# Designing a nanobody against a bacterial Nudix hydrolase domain

The target is a Nudix hydrolase domain-containing protein from bacteria.

Target sequence: MSNKKVAGTIMLNLNDGSKKFLVHPVGESMAFVTTKVSEEMTGLASMLQVFKEEIQLDVTSINLVELTNAHTDAENMPLFVFEMNEDHMIPTVDDRYVWERPSELKNLLASYDIQGVPMF

Starting nanobody, numbered sequentially along its chain: EVQLLESGGGEVQPGGSLRLSCAASGFTVSDYLMSWYRQAPGKQREWVSVINKDGRTFYAESVKGRFTISRDNAKNTLYLQMSSLRAEDTAVYYCAKLAFPDGDLHEYWGQGTLVTVKP

Computed backbone of the complex, before any changes:
């Protein structure tokens, strides 16, 4: 029985060559998408299930591009970074999630210490 | 029906090498994210390696530089080449497939193959 959490984001490759990242707005700040690891699933699978169920993305069209850790004062979580192309994007119907330019991520990156190879 | 059958495990001396195979049926290996996990006696299952659909590979720190994940599309088989084996590599090794067969996530597992590293 795991009470572990994992974090995730998606790097969206736009047709003009720029990128956006999937984030969870929290007040005036941003956070990575997080979920508890299901008792019967790996952390990787748990994250992909959130993308499928809550964000309604075609998860068959995404690739894993980075595995690292996101450290906060409260916890250490594996961080999964995926990529997908804009041609595969489905508009979300849930306002908990937005796509943000890298220039808008400074506060998010300041709230995490991102380093290391995760164990999951 | 999706099936994964691991083979190639066995007993090996420290510093030795083994090549694990995962013969897949019911799907095409290169269309999916494929993984190796291992579970030592009394320990939680841990991730070892992943290969993406586009062929990029990722490794746990404990095996980086010693293990290589690969696939052979003609044989529809996933491989784990292990070298410089150590006692702490002793475990049952599992291959895994992540898929969304009905739009719901499902992880498929083989039955595992035992690797024992002994003096």
């Amino acid at each position: 029985m795991s009470n572990k959490k994992v974090a995730g984001t998606i790097m969206l490759n736009l047709n003009d060559g720029s990128k956006k990242f999937l984030v969870h707005p929290v007040g005036e700040s941003m956070a990575f998408v997080t979920t508890k690891v299901s008792e019967e699933m790996t952390g990787l699978a748990s994250m992909l299930q959130v993308f499928k169920e809550e964000i309604q993305l075609d998860v068959t069209s995404i690739n894993l591009v980075e595995l690292t850790n996101a450290h906060t004062d409260a916890e250490n979580m594996p961080l999964f970074v995926f990529e997908m192309n804009e041609d595969h994007m489905i508009p979300t119907v849930d306002d908990r999630y937005v796509w943000e330019r890298p220039s808008e991520l400074k506060n998010l990156l300041a709230s995490y210490d991102i380093q290391g190879v995760p164990m999951f | 029906e999706v099936q994964l059958l691991e083979s190639g495990g066995g007993e090996v001396q420290p510093g030795g090498s083994l090549r694990l195979s995962c013969a897949a049926s019911g799907f095409t290996v290169s269309d999916y994210l494929m993984s190796w996990y291992r579970q030592a006696p009394g320990k939680q299952r841990e991730w070892v390696s992943v290969i993406n659909k586009d062929g990029r590979t990722f490794y746990a720190e404990s095996v980086k530089g010693r293990f290589t994940i690969s696939r052979d599309n003609a044989k529809n088989t996933l491989y784990l080449q292990m070298s410089s084996l150590r006692a702490e590599d002793t475990a049952v090794y599992y291959c895994a497939k992540l898929a969304f067969p009905d739009g719901d996530l499902h992880e498929y597992w083989g039955q595992g193959t035992l690797v024992t590293v002994k003096p």

The structures and binding outcomes described here are computed predictions, not measurements.

## Round 1: G103Q

Q: G103, in the binder's CDR3 loop, only grazes target K52. Could G103Q weaken the interaction?

A: Yes, it is predicted to weaken it, so the starting design stays. The variant has no reliable modelled position on the target, leaving the cause open. The loop may need a backbone shape that glycine adopts more easily.

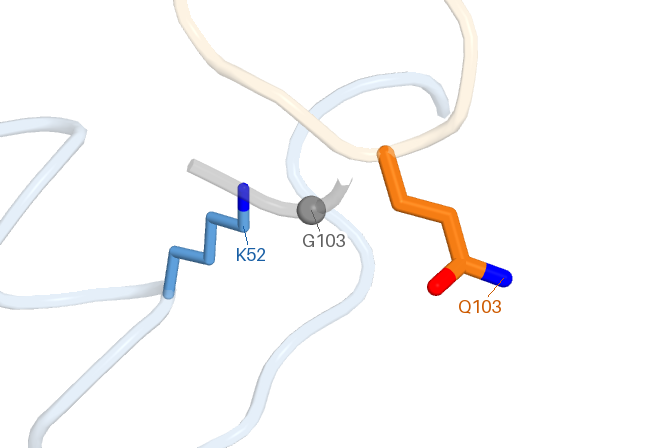
G103Q beside target K52, with the old residue in gray, the new one in orange and the target's residues in blue. The close-ups each come from a single predicted structure, whose polar contacts are dashed; only those that persist from model to model count as bonds in the text.

## Round 2: R56N

Q: The binder's R56, in CDR2, rests against target V65. Does R56N improve binding?

A: No, the prediction is a regression, and arginine stays. The new complex is too uncertain to read contacts from, but asparagine may be too short to reach the target strand that carries V65.

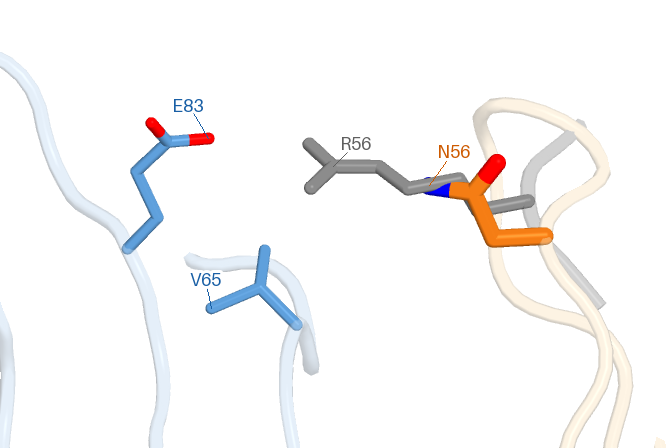
R56N with target V65 and E83.

## Round 3: L33M

Q: L33, in the binder's CDR1, makes a hydrophobic contact with target L44. Judge L33M: does binding drop?

A: Yes, predicted binding drops, and leucine is kept. No trustworthy arrangement of the two proteins emerges. Methionine is also hydrophobic, so the branched, less flexible shape of leucine may be what matters.

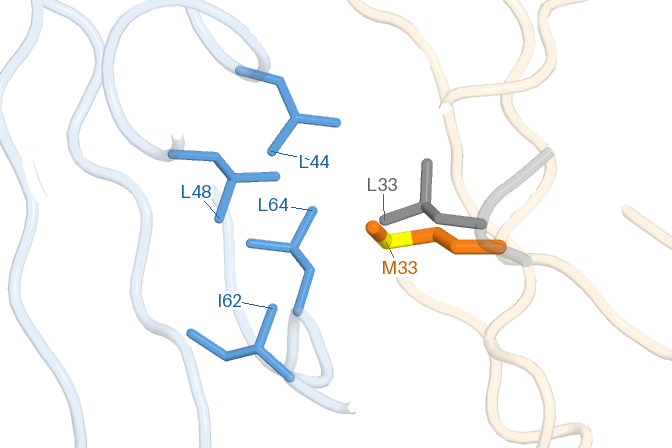
L33M with target L44, L48, I62 and L64.

## Round 4: F100W

Q: The binder's F100, in CDR3, lies against target K52 and V59. Could F100W weaken the interaction?

A: Yes, a weaker interaction is expected, and the start remains the best design so far. The variant cannot be placed with confidence, so it is only a guess that the larger ring system lacks room.

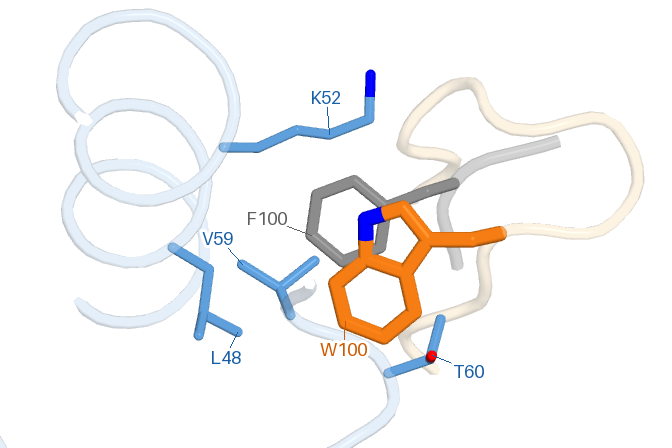
F100W with target L48, K52, V59 and T60.

## Round 5: L105P

Q: L105, in the binder's CDR3, touches target M41, A45 and Q49. Does L105P represent an improvement?

A: Yes, a predicted improvement, and it is carried forward. Proline sits on the target helix at A45, L48 and Q49. Binder D104 gains a salt bridge to target K52, and binder F100 reaches target T60. In exchange, binder W47 loses its packing and backbone hydrogen bond with target F120, and binder K53 loses its hydrogen bond to the T60 backbone. Proline restricts the backbone, which may hold CDR3 in a shape that suits the helix.

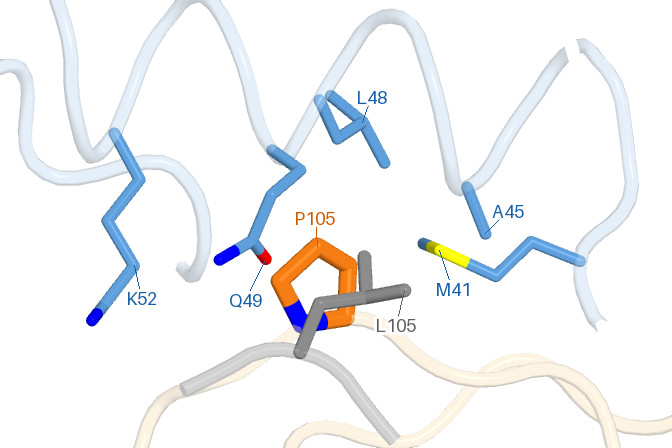
L105P with target M41, A45, L48, Q49 and K52.

## Round 6: F100I

Q: In the best design so far, binder F100 meets target L48, V59 and T60. Judge F100I: does binding drop?

A: Yes, it drops in the prediction, so phenylalanine stays. Isoleucine keeps V59 and T60 but loses L48, although binder L98 gains contact with target L44. The smaller side chain probably cannot span this patch.

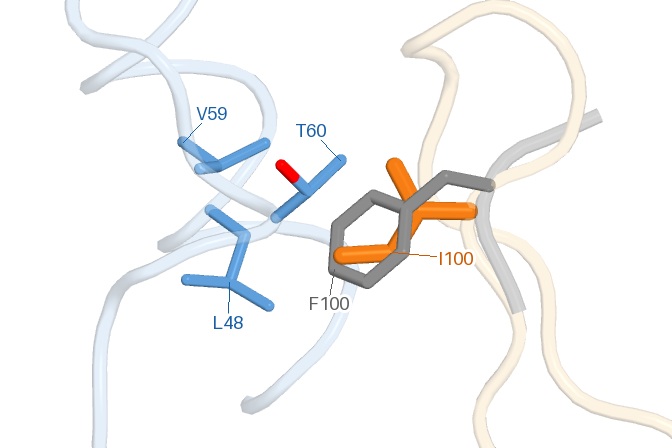
F100I with target L48, V59 and T60.

## Round 7: F58W

Q: The binder's F58, in CDR2, lies along a target strand at L64, V65 and E66. Could F58W weaken the interaction?

A: Unlikely; it is predicted to strengthen it greatly, making F58W/L105P the best design so far. Tryptophan keeps those contacts and extends to target L67. Binder W47 now leans on target P118 and F120, and binder K53 hydrogen-bonds to the backbone of target I62. The broader ring probably buries more of the strand and helps seat its neighbors.

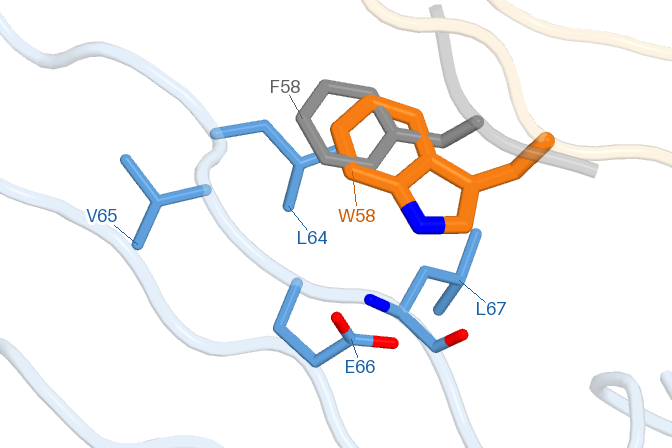
F58W with target L64, V65, E66 and L67.

## Round 8: L98F

Q: L98, in the binder's CDR3, nestles against L44 and L48 of the target helix. Does L98F improve binding?

A: No, it is a large predicted regression, and leucine stays. Phenylalanine still touches both leucines and adds target A45, so the contacts alone do not explain the result. A rigid ring may fit this space poorly.

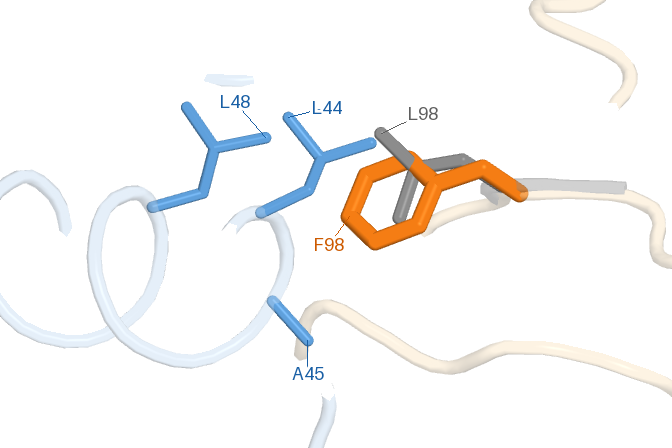
L98F with target L44, A45 and L48.

## Round 9: R56K

Q: Binder R56 now hydrogen-bonds to the backbone of target V65 and forms a salt bridge with target E66. Judge R56K: does binding drop?

A: No, predicted binding holds steady, and the mutation is not carried forward. Lysine makes the same interactions. Together with the asparagine result, this suggests that a long, positively charged side chain matters more than arginine itself.

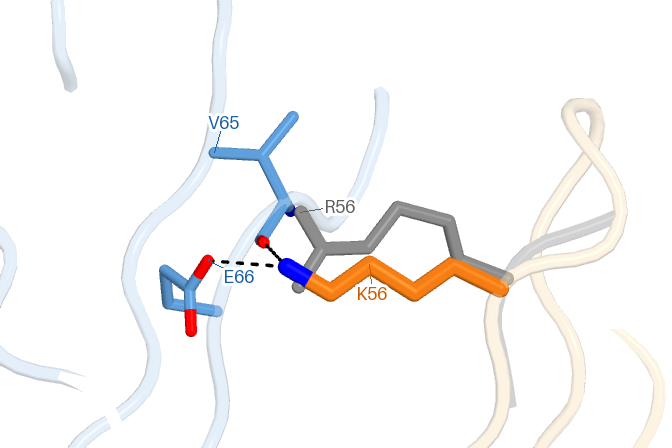
R56K with target V65 and E66.

## Round 10: W58D

Q: Binder W58 covers the target strand from L64 to L67. Could W58D weaken the interaction?

A: Yes, it is expected to weaken it, so tryptophan stays. Aspartate hydrogen-bonds to the L67 backbone but packs only against target E66, a like charge. Binder L33 loses target L44 and L64, and binder W47 loses target P118. Binder V50 gains contact with target L64 and binder R56 a salt bridge to target E83, but these apparently cannot offset the repulsion and lost hydrophobic cover.

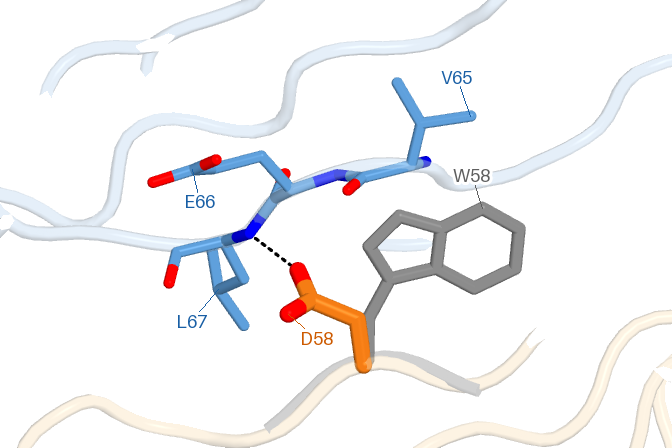
W58D with target V65, E66 and L67, the old binder overlaid on the new pose.

## Round 11: D102G

Q: D102, in the binder's CDR3, makes only glancing contact with target K52. Does D102G represent an improvement?

A: No; predicted binding is neither better nor worse, and aspartate stays. Glycine is similarly peripheral, while binder W47 regains its backbone hydrogen bond with target F120. The side chain at 102 seems to contribute little.

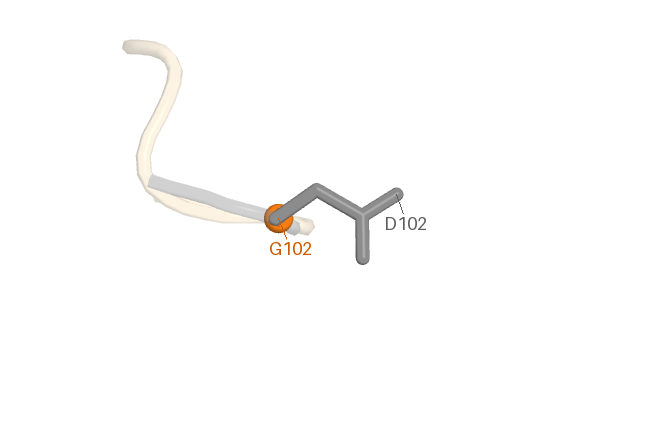
D102G, with no target residue near enough to draw.

## Round 12: N52S

Q: The binder's N52, in CDR2, hydrogen-bonds to the backbone of target L64. Judge N52S: does binding drop?

A: Yes, computed binding drops, and asparagine is kept. Serine merely brushes target N63 and L64, and binder R56 trades its salt bridge with target E66 for packing against V65. Serine is probably too short to bond to the strand's backbone.

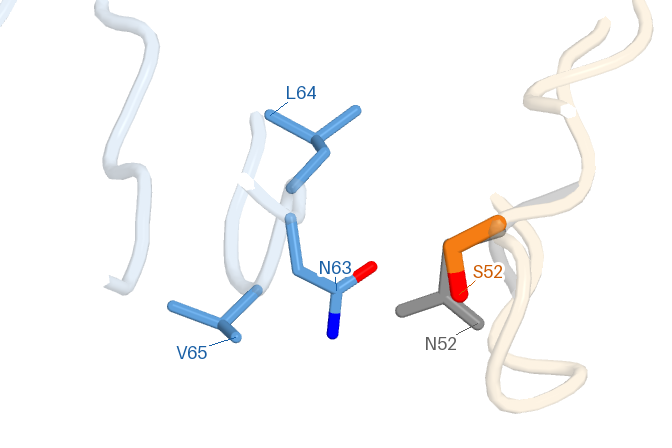
N52S with target N63, L64 and V65.

## Round 13: D54Q

Q: The binder's D54, in CDR2, hydrogen-bonds to target N63 and sits near the like charge of target E83. Could D54Q weaken the interaction?

A: Unlikely; it is predicted to stay similar, and aspartate remains. Glutamine keeps the bond to N63 without the repulsion, and binder W58 gains a hydrogen bond to target E66. However, binder K53 loses its bond to the target's I62 backbone and its packing against N63. These changes may cancel out.

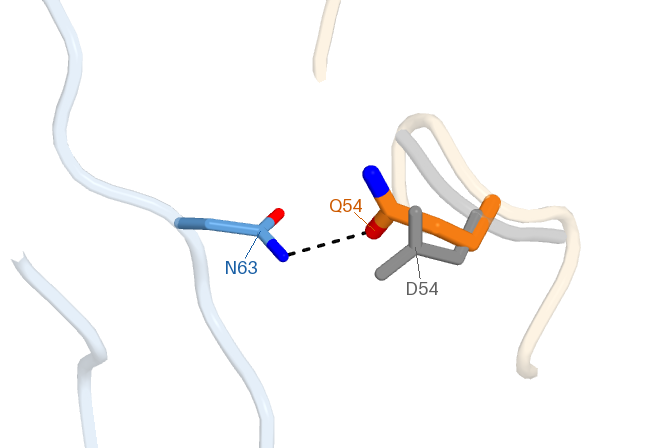
D54Q with target N63.

## Round 14: E107Y

Q: E107, in the binder's CDR3, rests on target T42 and hydrogen-bonds to it. Does E107Y improve binding?

A: No, the prediction is a severe regression, so glutamate stays. The modelled complex is too doubtful to show new contacts. A bulky ring probably cannot reproduce glutamate's polar fit with this target loop.

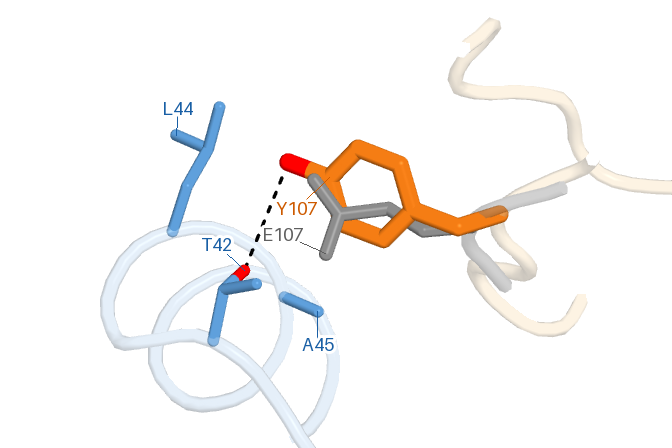
E107Y with target T42, L44 and A45.

## Round 15: F100W

Q: With F58W/L105P in place, binder F100 contacts target L48, V59 and T60. Judge F100W in this setting: does binding drop?

A: Yes, predicted binding drops sharply, and phenylalanine is kept. Tryptophan holds L48 and V59 but loses T60. Binder D104 is no longer near the like charge of target E53, yet that does not rescue the variant. Since isoleucine also fares worse, this patch appears matched to phenylalanine's size and shape.

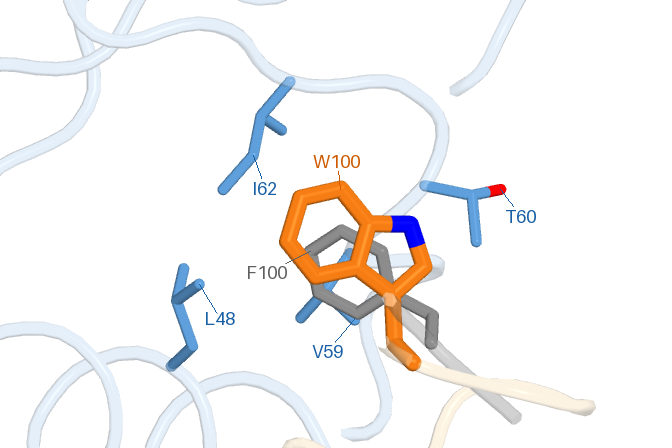
F100W with target L48, V59, T60 and I62.

## Round 16: P105D

Q: Binder P105 sits on the target helix at A45, L48 and Q49. Could P105D weaken the interaction?

A: Yes, a much weaker interaction is predicted, and proline stays. Aspartate gives up those contacts for packing and a salt bridge with target K52, close to the negative charge of target E53. Binder L98 also loses target L48, while binder W47 and K64 lose target P118 and V117, respectively. The salt bridge seems a poor substitute for proline's nonpolar surface and rigidity.

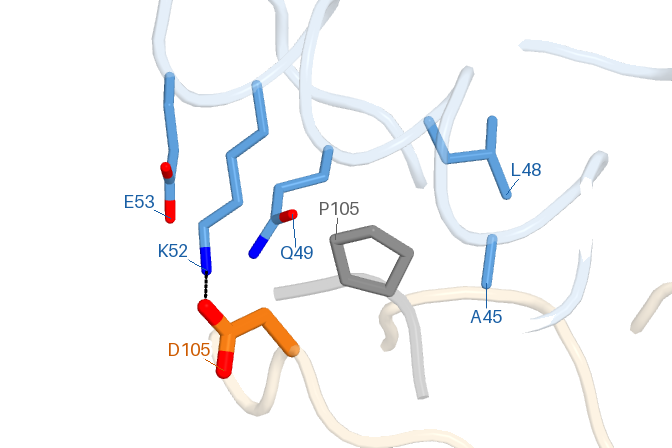
P105D with target A45, L48, Q49, K52 and E53.

## Round 17: E107F

Q: Binder E107 still touches target T42 and shares a hydrogen bond with it. Does E107F represent an improvement?

A: No, a large regression is predicted, and glutamate stays. Phenylalanine touches target T42, L44 and A45 but cannot make the hydrogen bond, and binder K53 loses its packing against target N63. As with tyrosine, an aromatic ring appears unable to replace glutamate here, even with wider contact.

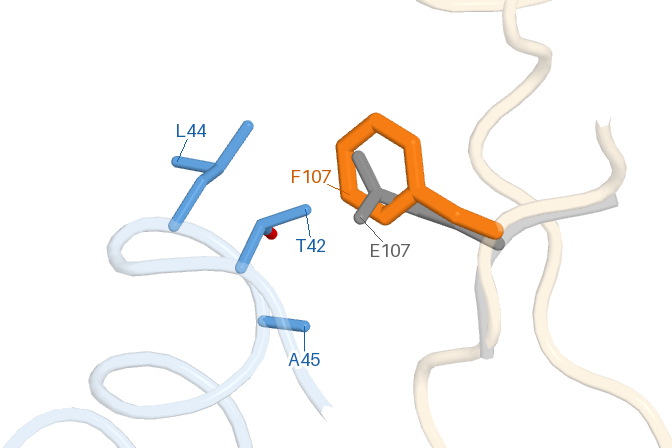
E107F with target T42, L44 and A45.

## The final design: F58W/L105P

The best design overall is F58W/L105P, which has a confidently modelled interface and is predicted to bind far better than the start.

Final sequence: EVQLLESGGGEVQPGGSLRLSCAASGFTVSDYLMSWYRQAPGKQREWVSVINKDGRTWYAESVKGRFTISRDNAKNTLYLQMSSLRAEDTAVYYCAKLAFPDGDPHEYWGQGTLVTVKP

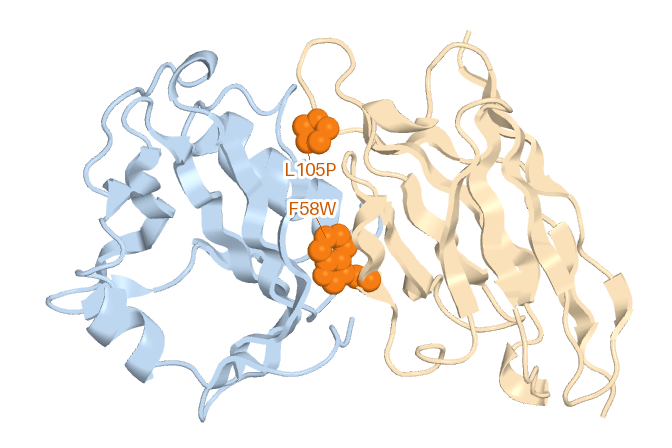
The whole final complex, with the target in pale blue, the binder in pale orange and the F58W/L105P side chains as orange spheres.

## What this target wants from a binder

Along the target strand from N63 to L67, the predictions favor a CDR2 that combines broad packing with hydrogen bonds to the backbone. That means tryptophan at binder position 58, asparagine at 52, and arginine or lysine at 56 to pair with target E66. Binder position 54 accepts aspartate or glutamine.

Around the target helix, they favor closely sized nonpolar side chains: leucine at binder positions 33 and 98, phenylalanine at 100 and proline at 105. Glutamate at 107 suits target T42, glycine is preferred to glutamine at 103, and 102 tolerates losing its side chain. Binder D104 pairs with target K52, while framework residues Y37 and W109 meet target T42 and framework W47 meets target L67, P118 and F120, though no mutation tests these positions.

The predictions argue against aspartate at binder positions 58 and 105, aromatic rings at 98 and 107, shorter side chains at 52 and 56, and a larger or smaller one at 100. Extra bulk is favored at 58, along the strand, but touching more of the target does not by itself improve predicted binding.